Stepwise mutation of a minibinder against an acyl-CoA thioesterase

The target was an acyl-CoA thioesterase from a Planctomycetota bacterium.

Target sequence: MTEGEVRTRVRYSETDQMGIVYHANYFLYFEMGRTEYMRSRGHAYSDLERQGMYLAVVEATCRHKASARYDDVVIIRTRVEGITKATVKFYYRVFKEEGEGEVLLAEGTTTLACVTAEGRPRRLPREVADALAT

Starting binder: MKELRKALEEALKKLKNAKWYGALIEVRKDENGNDYEMVLTISPDPEKIAEKALKVAEENKGAAEITITIFPAELIR

This is the structural model for those sequences.
């Protein structure tokens, strides 16, 4: 499966009083990763939602390795780890640029369930599942 | 883990009007804070929330600190 990549620069609103990115903010970096991954495969979240399909987070994990600070460049690498009839699991690695290299900040997963607007389970459409599997 | 299970069940009962329940489990694996994990779980079934929180706590019995936060949740994309 192909890995997607997103770059973003840390903003003040993402940091605590010590200038360090809040740990929970890494879940938002994961969101950036998966939404752009889906978009690059032809399935932007907003388009799917207009068609009545929602992907809702039912589980997320994040293991923190190092800190990022205001104005760091953060790199989010995303791949699909698994797909069922009704779920998709993504795997993430989040880095910061440092000199000519990168430092791993965190890694983790999200599991998303396919649901209706009312939150009822539904199947992942085949064209979506096929696009995510490549 | 019987005492933790009862506490979780009581906390979840206080949220009886929620459509969705969530738990955030934070695990500090060593005393120096060098290894930190978060696990988030969201479900319409509060028993699944309690089961997941207990499983994570059991898997990390050697951790320096485990914090479990129970909350009413919304759909998260």
């Amino acid at each position: 499966m192909t890995e997607g990549e997103v770059r973003t620069r840390v903003r003040y609103s993402e940091t605590d009083q010590m200038g360090i990115v809040y740990h929970a903010n890494y879940f938002l970096y994961f969101e950036m990763g998966r939404t752009e991954y889906m978009r690059s495969r032809g399935h932007a979240y907003s388009d799917l939602e207009r068609q009545g399909m929602y992907l809702a987070v039912v589980e997320a994990t994040c293991r923190h390795k190092a800190s990022a600070r205001y104005d760091d460049v953060v790199i989010i690498r995303t791949r699909v780890e698994g797909i069922t009839k009704a779920t998709v699991k993504f795997y993430y690695r989040v880095f910061k640029e440092e000199g000519e290299g990168e430092v791993l900040l965190a890694e983790g997963t999200t599991t998303l369930a396919c649901v209706t607007a009312e939150g009822r389970p539904r199947r992942l459409p085949r064209e979506v599942a096929d696009a995510l599997a490549t | 883990m019987k005492e933790l299970r009862k506490a979780l069940e009581e906390a979840l009962k206080k949220l009886k009007n929620a459509k969705w329940y969530g738990a955030l489990i934070e695990v500090r694996k060593d005393e120096n804070g060098n290894d930190y994990e978060m696990v988030l779980t969201i479900s319409p079934d509060p028993e699944k929330i309690a089961e997941k929180a207990l499983k994570v706590a059991e898997e990390n019995k050697g951790a320096a600190e485990i914090t479990i936060t129970i909350f009413p949740a919304e759909l998260i994309r």

All structures and binding effects here are model predictions, and experiments might show otherwise.

The first step was L24F+M38T+V39S+L40D. On the binder's second strand, M38 lay against target H23, A24, F27 and C62, V39 against T61, and L40 against F27 and A60; L24, on the first strand, grazed F27. On this prediction, the mutations would make binding far weaker. No reliable pose emerged, possibly because three hydrophobic side chains became polar, one bringing a charge beside target F27.

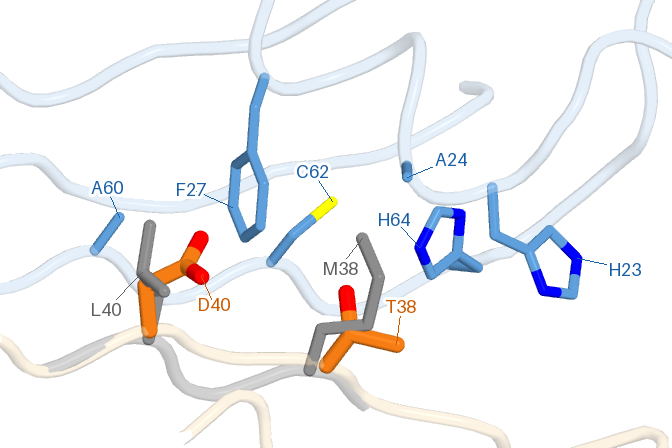
M38T and L40D overlaid on the earlier pose near target H23, F27 and A60, with old side chains gray, new ones orange and target residues blue. Throughout, dashed lines are the polar contacts of just the one model drawn; some don't hold up in repeat predictions, and the text doesn't count them.

In D35Y+E37W+M38H+I76V, the binder gave up M38 along with E37, which rested on target R63, loop residue D35, which brushed H64, and I76, which touched V57 and paired with its backbone. Predicted binding deteriorated sharply against the incumbent, still the starting design. The variant could not be placed with confidence, leaving the cause unclear.

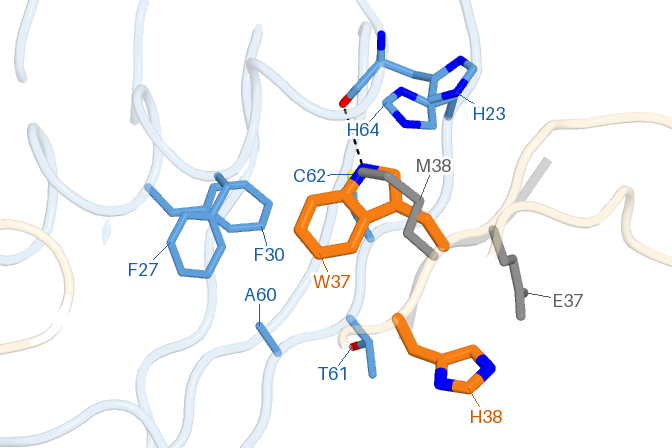
E37W and M38H near target H23, F27 and C62.

L24I+D35N+Y36N+E37A combined three positions already tried with binder Y36, whose ring met target H23 and H64. Following these mutations, the modelled complex was much less stable. N36 kept a backbone hydrogen bond to H64 but lost the packing there, A37 hardly reached R63, and binder M38 left C62. The smaller side chains probably covered too little surface.

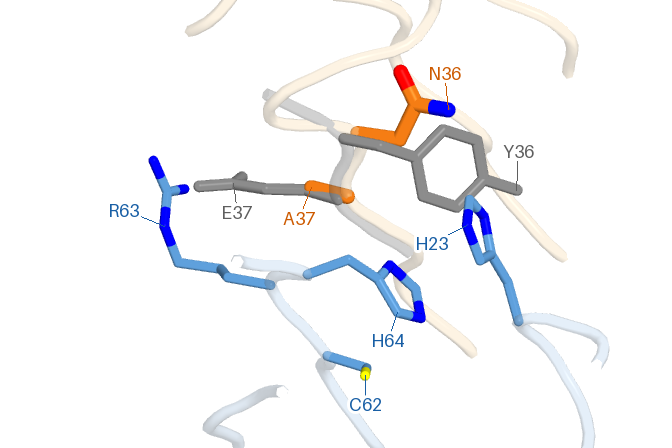
Y36N and E37A beside target H23, R63 and H64.

R28L+E37L+M38T altered binder R28, which had no lasting target contact, and the two strand residues covering target R63 and the F27 patch. The prediction was for weaker binding. L37 still lay on R63, and T38 touched F27 and hydrogen-bonded to H64, but packing with H23, A24 and C62 vanished, as did binder V39's contact with T61. The new bond may not have repaid those losses here.

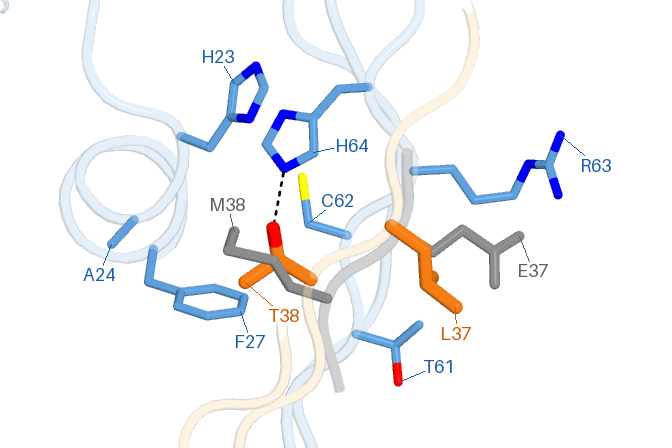
M38T and E37L near target F27, R63 and H64.

E37L+L75H+I76R reached into the binder's tail, where L75 skimmed target A56 and A117 and I76 paired with V57. Computed binding held steady, and the incumbent stayed. L37 retained R63, H75 met G119, and R76 lost the backbone bond to V57. Gains and losses may have cancelled.

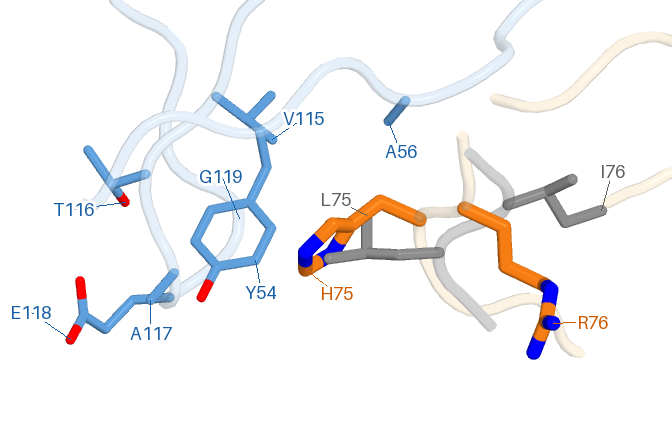
L75H and I76R near target A56 and G119.

The next step was D35H+T41S+R77G. Binder D35 and T41 made only glancing contacts, whereas terminal R77 lay against target Y45, formed a salt bridge with E49 and hydrogen-bonded through its backbone to R34. The resulting complex was predicted to be less stable. G77 held none of these contacts, and binder I76 stopped packing against V57, suggesting a loosened tail.

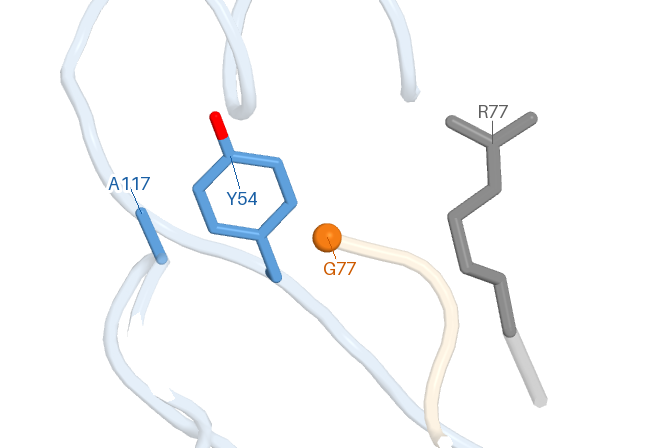
R77G near target Y54 and A117, with the old binder overlaid on the new pose.

E37Y+A50L+I76L changed the binder's contacts with target R63 and V57, plus A50, a helix residue away from the interface. On this prediction, binding would be stronger, and the variant became the incumbent. Y37 covered C62 as well as R63, L76 preserved the interactions with V57, and L50 stayed clear of the target. The ring's wider reach may have helped, though an effect within the binder's fold was also possible.

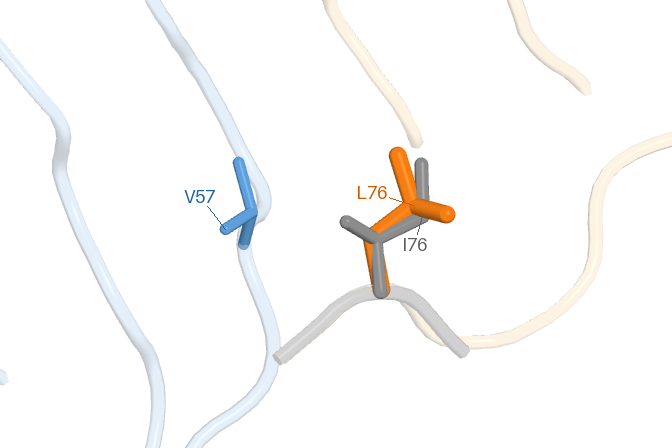
I76L beside target V57.

R28L+K29W+Y37M+R77H removed three positive charges from the binder, including K29, near the like charge of target R63, and R77, paired with E49; it also replaced the ring over C62 and R63. Predicted binding fell below the incumbent's. W29 only grazed R63, M37 lost C62, and H77 met Y45 and Y54 but exchanged the salt bridge for a hydrogen bond. These losses perhaps outweighed any relief of repulsion.

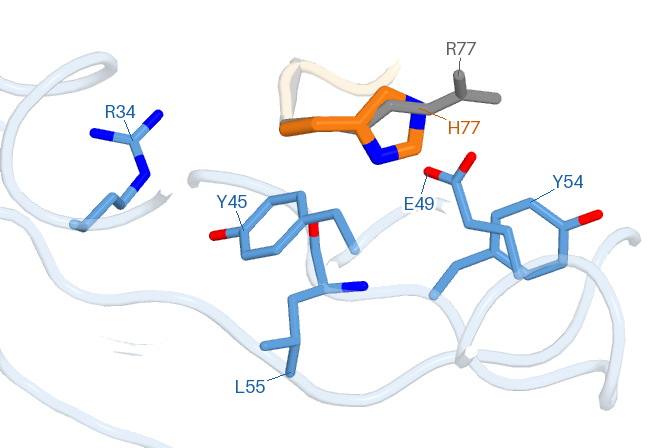
R77H among target R34, Y45, E49 and Y54.

Y36F+Y37L+M38T+T41L reworked the binder's second strand, where Y36, Y37 and M38 spanned target H23, F27 and C62 to H64, and T41 scarcely met V58 and E59. Following this step, the modelled complex was more stable, and all four mutations were carried forward. F36 kept the tyrosine's contacts, L37 lay on R63, T38 hydrogen-bonded to H64, and L41 gained packing against E59, although binder L40 left A60. L37 and T38 had appeared together in a weaker variant, so their surroundings evidently mattered.

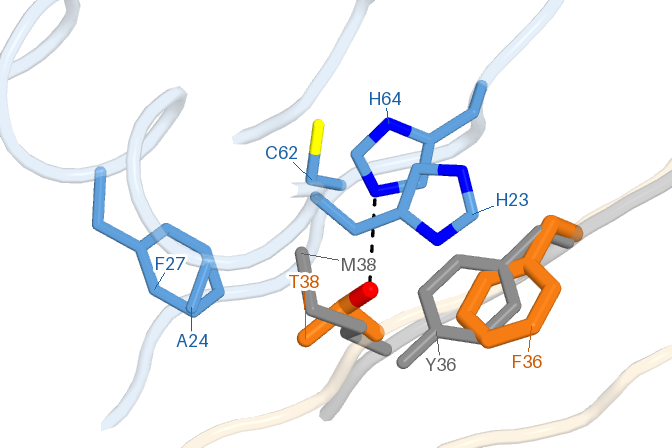
M38T and Y36F near target H23, F27 and H64.

D35P alone replaced the binder loop aspartate that brushed target H64. Computed binding improved, giving a new incumbent. P35 settled against H23, as did binder T38 and E26, the latter adding a hydrogen bond. Meanwhile F36 lost its packing with H23 and H64, and L76 with V57. Proline restricts the backbone and may have fixed the loop in a shape suited to H23; removing a charge could also have contributed.

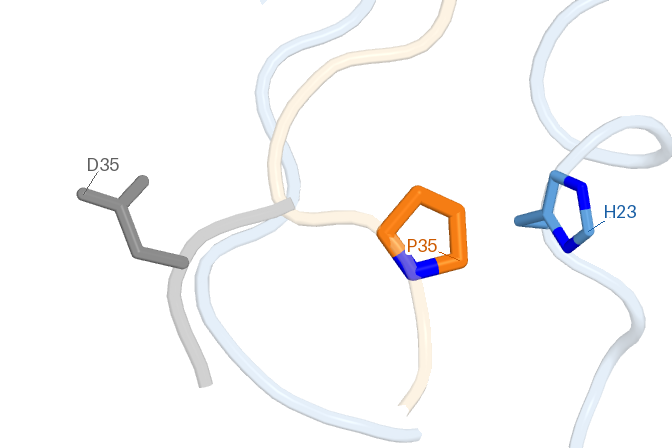
D35P beside target H23, with the old binder overlaid on the new pose.

L24M+P35N+L37V+L40D altered binder residues touching target H23 (P35), R63 (L37) and F27 (L40 and, faintly, L24). The complex was predicted to be far less stable, with no dependable pose. Both variants carrying L40D had now behaved this way, consistent with a penalty for burying aspartate beside F27, although it was never tried alone.

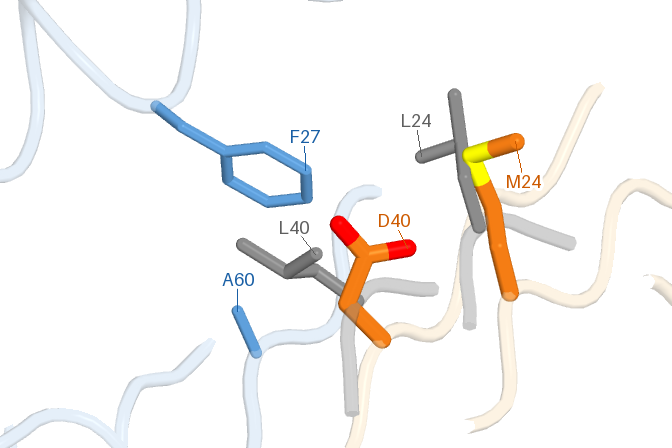
L40D and L24M near target F27 and A60.

T38I changed only the binder threonine that touched target H23 and F27 and hydrogen-bonded to H64. On this prediction, it would weaken binding. Isoleucine contacted all three but could not form that bond, and binder E26 lost its packing with H23. In this setting, a small hydroxyl-bearing side chain seemed preferable to extra hydrophobic bulk.

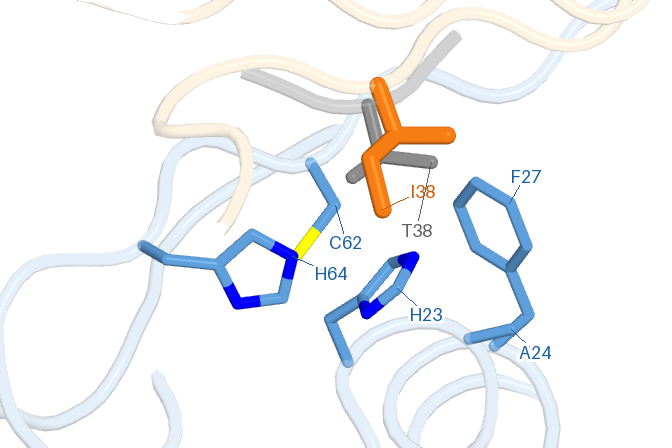
T38I among target H23, F27 and H64.

P35D+L37H+T38M+L76I restored three starting residues and added a histidine. Binder P35 and T38 had adjoined target H23, L37 had covered R63, and L76 had lightly touched V57. Predicted binding deteriorated greatly. H37 still met R63, and M38 and I76 made broader contacts, but the hydrogen bonds from position 38 to H64 and from binder E26 to H23 disappeared. Binder K29 also approached the like charge of R63. The added packing apparently could not compensate.

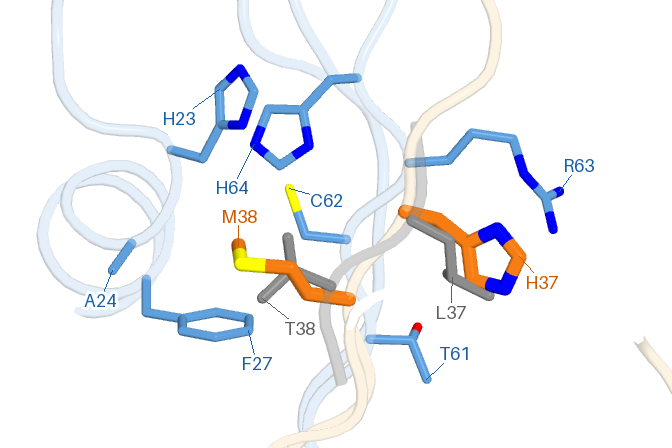
T38M and L37H near target H23, R63 and H64.

In L24F+L41P+R77L, the outgoing binder residues grazed target F27, lay on E59 and rested against Y45, respectively. Following the changes, the modelled complex was much less stable. F24 gained H23, A24 and F27, L77 shifted to Y54, and P41 hardly touched E59. Proline lacks an amide hydrogen and fits strands poorly, so it may have distorted the pairing edge.

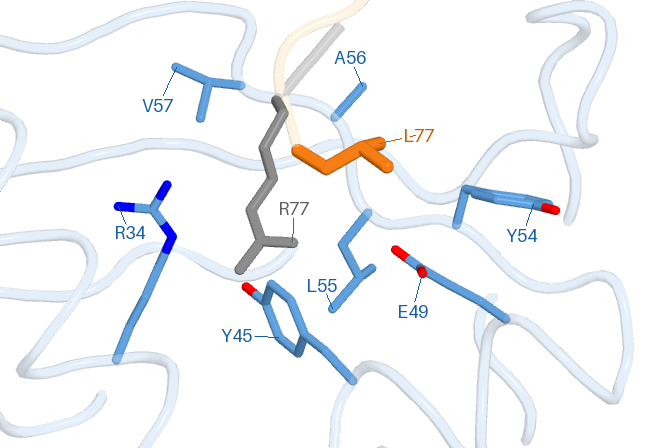
R77L near target R34, Y45 and Y54.

I42M+L76Y+R77K involved binder I42, backbone-paired with target V58, and the tail residues near V57 and Y45. The prediction left binding about the same, and none was retained. M42 packed against V57 and V58, Y76 hydrogen-bonded to the backbones of F27 and V57, and K77 formed a salt bridge with E49. The contacts did not explain the absence of a gain.

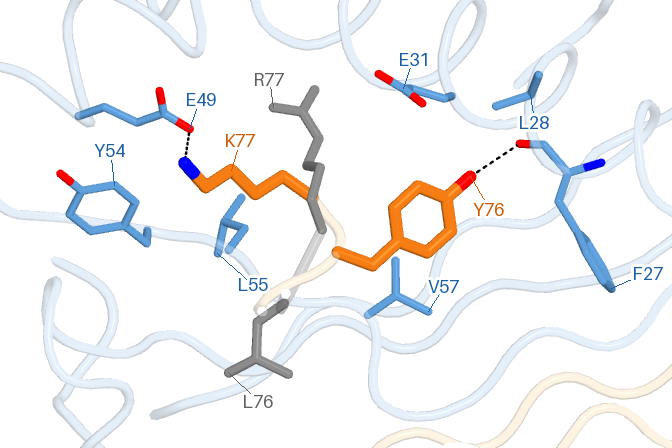
R77K and L76Y near target F27, E49 and V57.

I42V shortened the binder residue paired with target V58. Computed binding matched the incumbent's, and isoleucine stayed. V42 kept the backbone bond and binder R77 gained contact with E49. Position 42 seemed to contribute chiefly through its main chain.

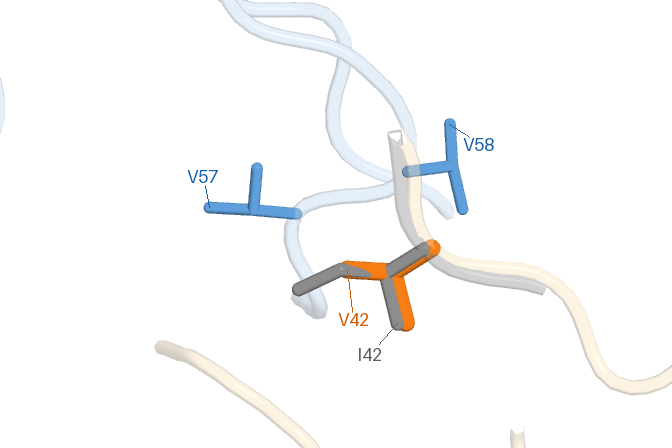
I42V beside target V57 and V58.

L41A+L76M+R77L replaced binder side chains lying on target E59, close to V57 and against Y45. The complex was predicted to be less stable. A41 scarcely reached E59, although binder K52 now packed there; M76 remained peripheral, and L77 again moved to Y54. Reduced coverage at 41 or the lost charge at 77 could have been responsible.

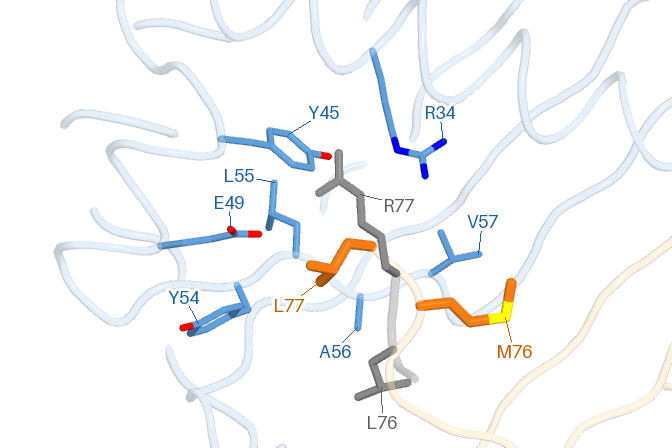
R77L and L76M near target Y45, Y54 and V57.

F36N changed a binder residue whose only steady target contact was a backbone bond to H64. On this prediction, binding would be far weaker, and no trustworthy pose remained. The contacts did not account for so large an effect. The ring may have supported the binder's own strand and loop, which would also fit the earlier poor result with asparagine here.

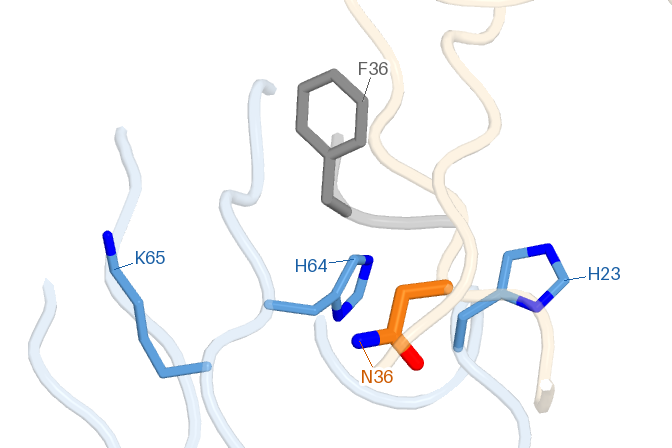
F36N overlaid on the earlier pose near target H23, H64 and K65.

The best design overall was the incumbent established by D35P, carrying D35P+Y36F+E37L+M38T+T41L+A50L+I76L relative to the start. Its predicted binding was far better than the starting design's, and its interface was modelled with confidence.

Final binder: MKELRKALEEALKKLKNAKWYGALIEVRKDENGNPFLTVLLISPDPEKILEKALKVAEENKGAAEITITIFPAELLR

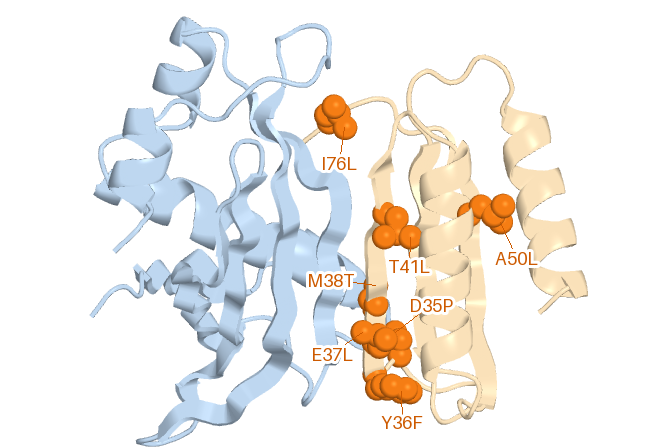
The final complex, with the target pale blue, the binder pale orange and side chains that differ from the start as orange spheres.

The predictions favored a binder strand running along the target's, with backbone bonds from binder 36, 38, 40 and 42 to target H64, C62, A60 and V58. Around that core, they favored proline at 35 against target H23, assisted by binder E26; an aromatic ring at 36; threonine at 38, bonded to H64; and leucine at 40 against F27. Leucines at 37 and 41 covered target R63 and E59, while 42 accepted isoleucine or valine. At the margins, binder K52 paired with E59, W20 met G119, and a long basic residue at 77 suited the Y45 and E49 patch.

The clearest changes to avoid, each predicted to weaken binding on its own, were asparagine at 36 and isoleucine at 38. Aspartate at 40, proline at 41 and uncharged residues at 77 appeared only in poorer variants, but always with other mutations. Additional contacts did not reliably improve predicted binding.